Target, an EfeO-type cupredoxin-like domain-containing protein: MSRVRNAVLRGIAMASYVFAAPAFAGAYVVTIEQMRFNPPTLTVHRGDEVVWVNKDFVAHTASTDAQGFDSRSIAPDASWRFRVGTPGRYTYRCIFHPTMHGTLIVEPAP

Starting minibinder, 73 residues: QNNSGNSASTRIFRKEFKVLIKELRELLKDTGNEEDADRYEAAFEKAVAAGDEEKMERILQSLEIYIQLLYEQ

Co-folded model of the target and the binder:
């Protein structure tokens, strides 16, 4: 009599629907390629993880100007993982290449 | 990919790379990012040694975009 067995097939990890459709932490990827962050704007929820993957041929950073996050140098073929916390809108850039901007929007946990 | 005949693509990519990397080095003078040109060169040489023409093309595309952004600043 479990209604939750089908939740796995939809890609939303609702292992048990009896738990009132609990929110699951997501995992997101931002690729760094061609001197850009892709996607340039990403919306996530508190508790989610974001991984920046540098597919470019020079080092990059993902760094906010104020409070937020700072990956430091991400070498070619390396990645940086960050678990998001405080809700807010975070504009960030590559410190090495100031034309490279991104936006991370963190929403409260569902 | 091969040592003697080079694919036509590899020869074109090498000629294009020489032009682009020279332009990039000039644009990067006194910027603090001069090392970026060395990294592109090492990556391109590695791709040539491996015969990886797809990577050669990706490197050239990344170079073109970087140069374009430097002109747009």
């Amino acid at each position: 009599m479990s209604r939750v067995r089908n939740a796995v097939l939809r890609g939303i990890a609702m292992a048990s629907y009896v738990f009132a459709a609990p929110a699951f932490a997501g995992a997101y990827v931002v690729t760094i390629e061609q001197m850009r962050f892709n996607p340039p704007t990403l919306t996530v929820h508190r508790g989610d993880e974001v991984v920046w993957v540098n597919k470019d041929f020079v080092a990059h950073t993902a760094s906010t100007d104020a409070q937020g996050f700072d990956s430091r140098s991400i070498a070619p073929d390396a990645s940086w993982r960050f678990r998001v916390g405080t809700p807010g809108r975070y504009t960030y850039r590559c410190i090495f290449h100031p034309t490279m901007h991104g936006t991370l929007i963190v929403e409260p946990a569902p | 990919q091969n040592n003697s005949g080079n694919s036509a693509s590899t020869r074109i990519f090498r000629k294009e790379f020489k032009v682009l990397i020279k332009e990039l080095r000039e644009l990067l003078k006194d910027t603090g990012n001069e090392e970026d040109a060395d990294r592109y060169e090492a990556a391109f040489e590695k791709a040539v040694a491996a015969g990886d023409e797809e990577k050669m093309e990706r490197i050239l595309q990344s170079l073109e975009i970087y140069i374009q952004l430097l002109y747009e600043q």

The site lay mostly on target loops, with hydrophobic Met35, Phe57 and Val58 among polar Glu33, Gln34, Asp56, His97 and Thr99. The binder faced it with helices 2 and 3. All structures and outcomes below were computed and remain unverified by measurement.

Comment on the first design, Lys55Arg/Ile59Trp/Ser62Phe/Gln73Met: seemed to hurt predicted binding. On helix 3, Trp59 and Phe62 both reached target Val58, but the hydrogen bond from Ser62 to target Asp56 was gone. The binder shifted, and its Asp36 lost target Val58 and His97. The added packing apparently did not repay these losses, and the starting sequence remained the current lead.

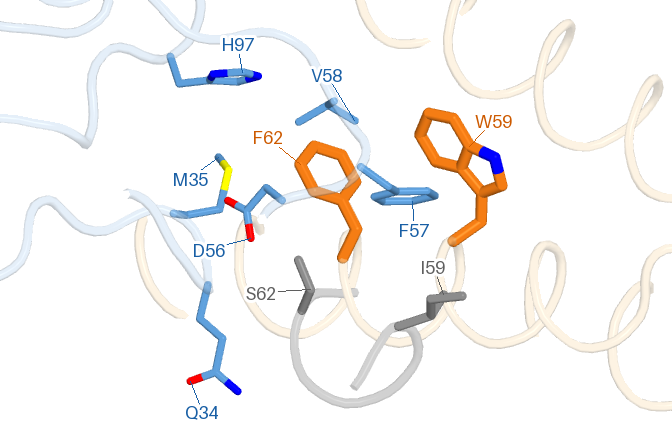
Ser62Phe and Ile59Trp, old side chains gray and new ones orange, with target Met35, Asp56, Phe57 and Val58 in blue. Here and below, any dashes link polar atoms that lie close in one sampled model; the text goes by what most predictions agree on, which may be fewer bonds.

Given Asp36Phe/Ser62Lys, the binder was expected to bind far worse. Asp36 on helix 2 had hydrogen-bonded to target His97, and Ser62 to target Asp56. No reliable complex emerged, perhaps because both small polar anchors had been replaced at once.

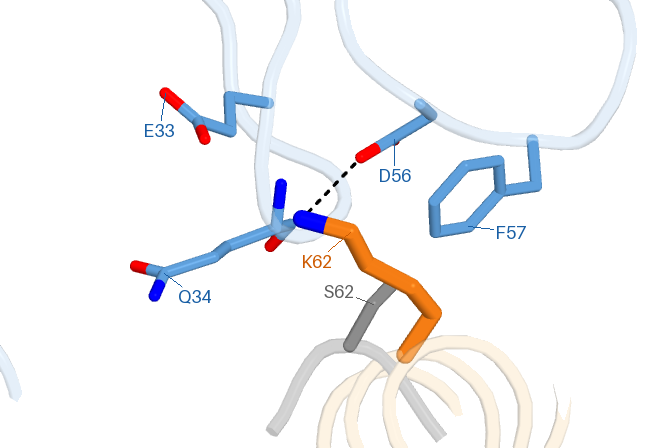
Ser62Lys beside target Glu33, Gln34, Asp56 and Phe57.

The predicted affinity conferred by Arg39Pro/Ile59Tyr trailed far behind that of the current lead. Arg39 had rested against target Val58 and Ile59 against target Phe57. Proline could have disrupted helix 2, but the binder's placement was too uncertain to tell.

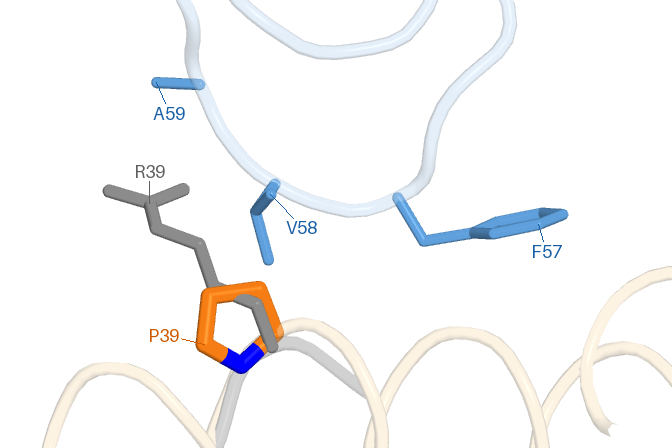
Arg39Pro laid onto the earlier pose, with target Phe57, Val58 and Ala59.

Comment on Asn33Val/Leu69Gln: seemed to help predicted binding. In a binder loop, Val33 traded a hydrogen bond to the backbone of target Phe96 for packing against that residue. On helix 3, Leu69 had only leaned on target Met35, whereas Gln69 hydrogen-bonded to its backbone and to target Thr99. An amide plausibly suited this polar edge, though neither edit was tested alone. This design became the current lead.

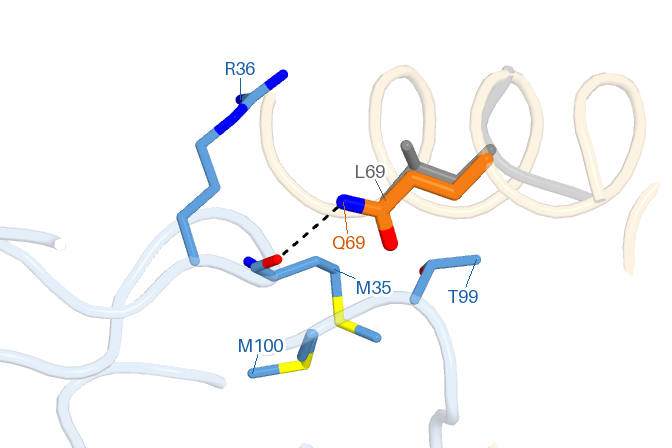
Leu69Gln with target Met35, Arg36, Thr99 and Met100.

With Ile59Lys/Ser62Asp, the binder was predicted to bind far worse, and it found no dependable position. Both original residues had touched target Phe57. The edits probably put charges against that ring, and an acid next to target Asp56 where serine had offered a hydrogen bond.

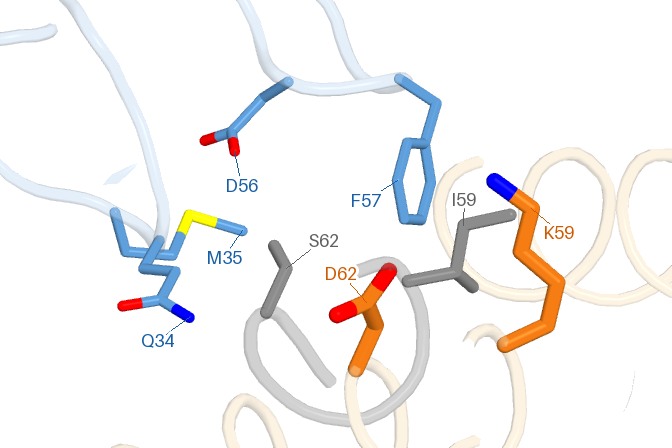
Ser62Asp and Ile59Lys near target Asp56 and Phe57.

The computed affinity with Asp36Tyr/Ile65Gln fell far below the current lead's. Asp36 had engaged target Val58 and His97, while Ile65 lay against target Gln34. New contacts could not be assigned; swapping the carboxylate near target His97 for a bulky ring was one possible cause.

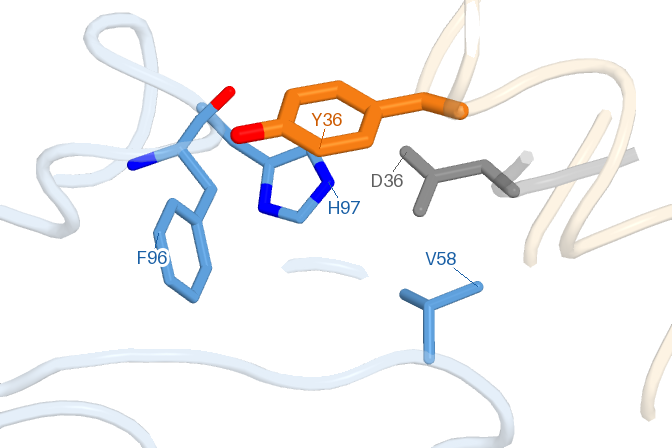
Asp36Tyr with target Val58, Phe96 and His97.

Comment on Arg39Glu/Ile59Leu/Ser62Tyr/Gln69Leu: seemed not to matter for predicted binding. Glu39 gained a hydrogen bond to the backbone of target Ala59, Leu59 stayed on target Phe57, and Tyr62 bonded to target Glu33 instead of Asp56. Meanwhile, Leu69 gave up the glutamine's hydrogen bonds, and losses elsewhere included the salt bridge from binder Arg58 to target Glu33. Gains and losses may have cancelled, and the edits were not kept.

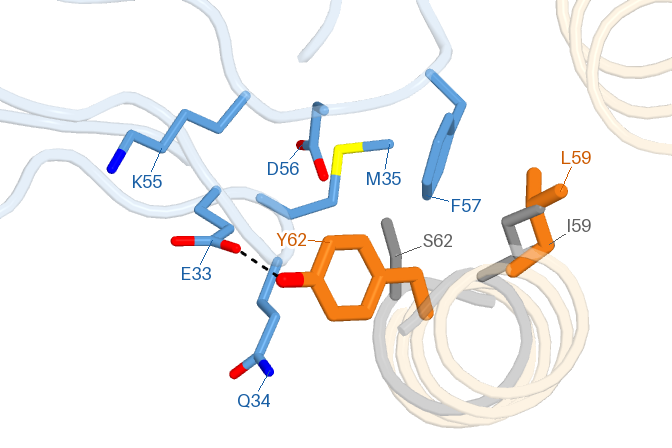
Ser62Tyr and Ile59Leu with target Glu33, Gln34, Asp56 and Phe57.

Given Asp36Asn/Arg58Met/Tyr66Leu, the binder was expected to bind much more weakly. Arg58 had paired with target Glu33, hydrogen-bonded to the backbone of target Lys55 and lain against target Phe57. Methionine could supply neither polar interaction. However, the charge at binder position 36 and the ring at 66, both near target His97, went too, and no trustworthy structure separated these effects.

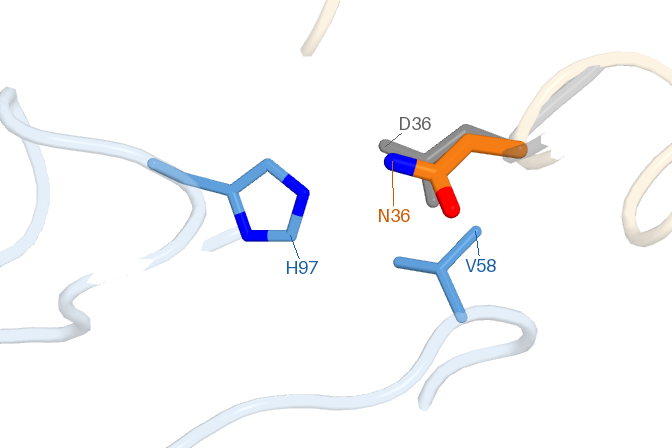
Asp36Asn superimposed on the earlier pose, with target Val58 and His97.

The predicted affinity conferred by Arg39Gln/Ile65Ser/Tyr66Gln exceeded that of the current lead. Gln39 kept the contact with target Val58. Ser65 stayed against target Gln34, added a hydrogen bond to its backbone and also touched target Met35. Gln66 held target Met35 but let go of His97. The new backbone bond may have contributed, and all three edits were carried forward.

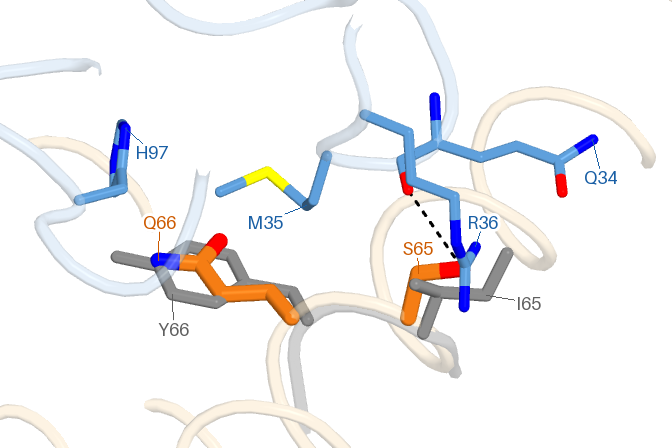
Ile65Ser and Tyr66Gln with target Gln34, Met35 and His97.

Comment on Ala43Trp/Lys55Ser/Ser65Phe/Gln69Leu: seemed to hurt predicted binding badly. Binder Ala43 and Lys55 had both bordered target Phe57, while Ser65 and Gln69 had hydrogen-bonded to the target backbone. The model could not settle on a complex. Removing those bonds while adding bulk was a plausible reason.

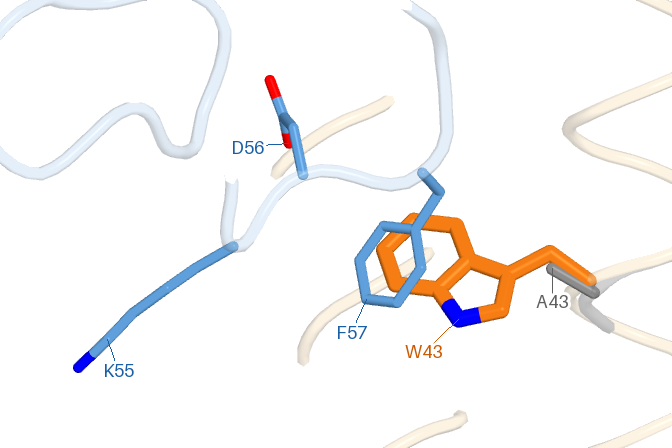
Ala43Trp laid onto the earlier pose, with target Lys55, Asp56 and Phe57.

Once given Phe13His/Asp36Glu/Tyr40Arg/Gln61Lys, the binder was predicted to bind better. Glu36 retained the contact with target Val58 and the hydrogen bond to target His97, and now packed against that histidine too, perhaps thanks to its extra methylene. Arg40 kept target Val58 but lost Phe57, Lys61 touched target Gln34 without the former hydrogen bond, and Gln39 left target Val58. Position 13, on helix 1, made no lasting contact before or after. The contacts thus explained the gain only partly. This design became the current lead.

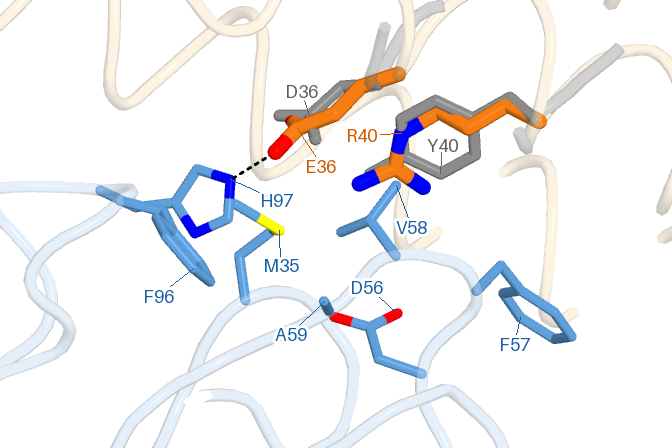
Asp36Glu and Tyr40Arg with target Phe57, Val58 and His97.

The modelled affinity with Arg40Glu/Lys55Arg/Arg58Gly/Gln73Met fell far short of the current lead's, with no credible docking. Glycine removed the side chain that had engaged target Glu33, Lys55 and Phe57, and may have loosened helix 3. The charge reversal beside target Val58 could also have mattered.

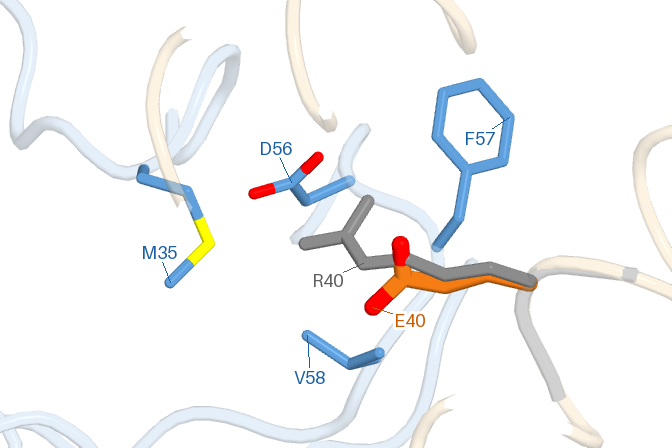
Arg40Glu overlaid on the earlier pose, with target Asp56, Phe57 and Val58.

Comment on Glu36Ile/Gln66Ile: seemed to weaken predicted binding greatly. Isoleucine could not reproduce the hydrogen bond from Glu36 to target His97, and the second edit put a branched side chain where Gln66 had met target Met35. The binding geometry was unresolved, so the lost bond was only a suspect.

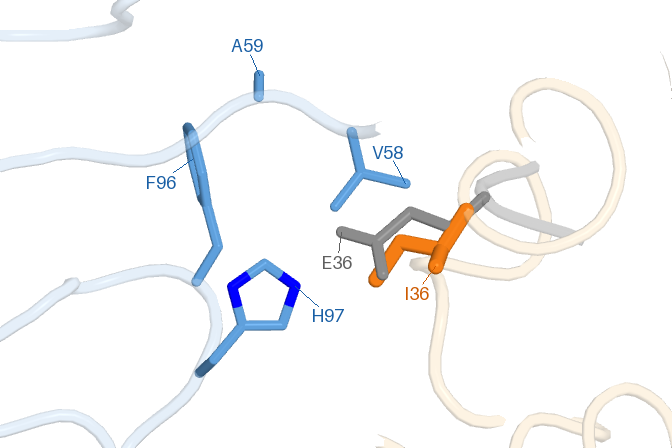
Glu36Ile laid onto the earlier pose, with target Val58, Phe96 and His97.

Given Arg40Lys/Arg58Leu, the binder was expected to bind far worse, and it could not be placed reliably. Lysine preserved the charge next to target Val58, but leucine could not replace the bonds from Arg58 to target Glu33 and the Lys55 backbone. That seemed the likelier cause, although it was not isolated.

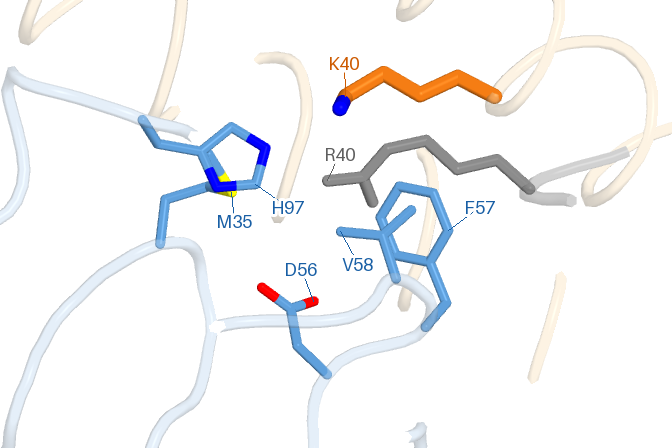
Arg40Lys with target Phe57, Val58 and His97.

The predicted affinity conferred by Val33Ser/Ala43Trp/Gln66Phe trailed the current lead's by a wide margin. Trp43 added a hydrogen bond to the backbone of target Phe57 and reached target Pro76, while Phe66 picked up target His97. Against that, Ser33 lost a marginal contact with target Phe96, and binder Ser62 came off target Phe57. The contacts did not explain so large a drop, though crowding by tryptophan was possible.

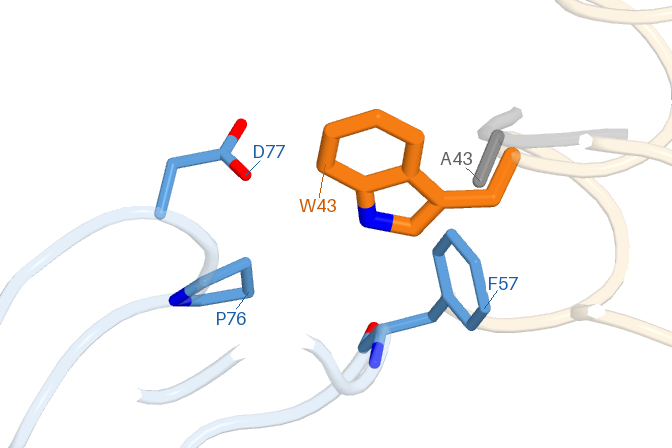
Ala43Trp with target Phe57, Pro76 and Asp77.

Comment on Ala8Pro/Ile12Arg/Glu45Lys: seemed to make little difference to predicted binding. Binder positions 8 and 12 on helix 1 and 45 on helix 2 had no persistent target contact in either version, which probably explained the tolerance. The current lead stayed unchanged.

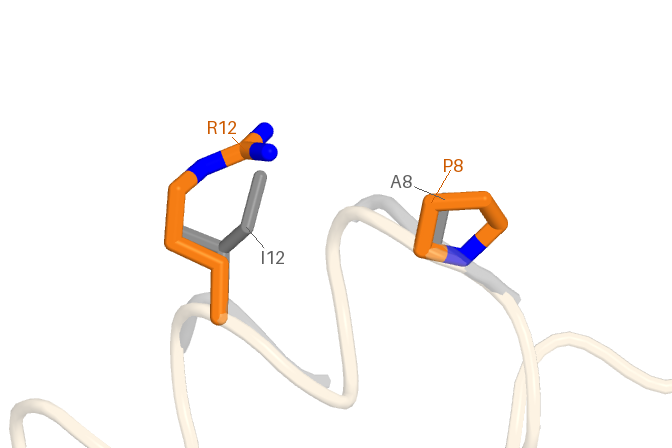
Ala8Pro and Ile12Arg, with no target residue near enough to draw.

The best design overall carried Phe13His/Asn33Val/Asp36Glu/Arg39Gln/Tyr40Arg/Gln61Lys/Ile65Ser/Tyr66Gln/Leu69Gln. It was predicted to bind far better than the start, through a confidently modelled interface.

Final sequence: QNNSGNSASTRIHRKEFKVLIKELRELLKDTGVEEEADQREAAFEKAVAAGDEEKMERILKSLESQIQQLYEQ

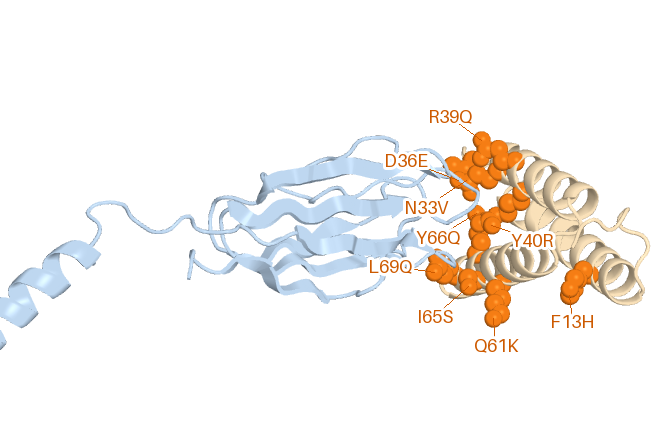
The whole final complex, target pale blue and binder pale orange, with side chains that differ from the start as orange spheres.

Taken together, the predictions favored a close fit around target Phe57 and Val58, bordered by polar bonds. Binder Ala43, Lys55, Arg58, Ile59 and Ser62 surrounded the phenylalanine, while Glu36 and Arg40 covered the valine. The preferred anchors were an acid at binder position 36 for target His97, arginine at 58 for target Glu33 and the Lys55 backbone, and serine at 62 for target Asp56, although a design with Leu59 and Tyr62 broke even. Farther along helix 3, the predictions favored polar side chains: Ser65 and Gln69 to bond with the backbone of target Gln34 and Met35, Gln69 also reaching target Thr99, and Gln66 resting on the methionine.

They disfavored designs with hydrophobic residues at binder position 36, loss of Arg58, charges at 59 or 62, tryptophan at 43, or proline at 39. Since every edit was made alongside others, these preferences were inferences from combinations.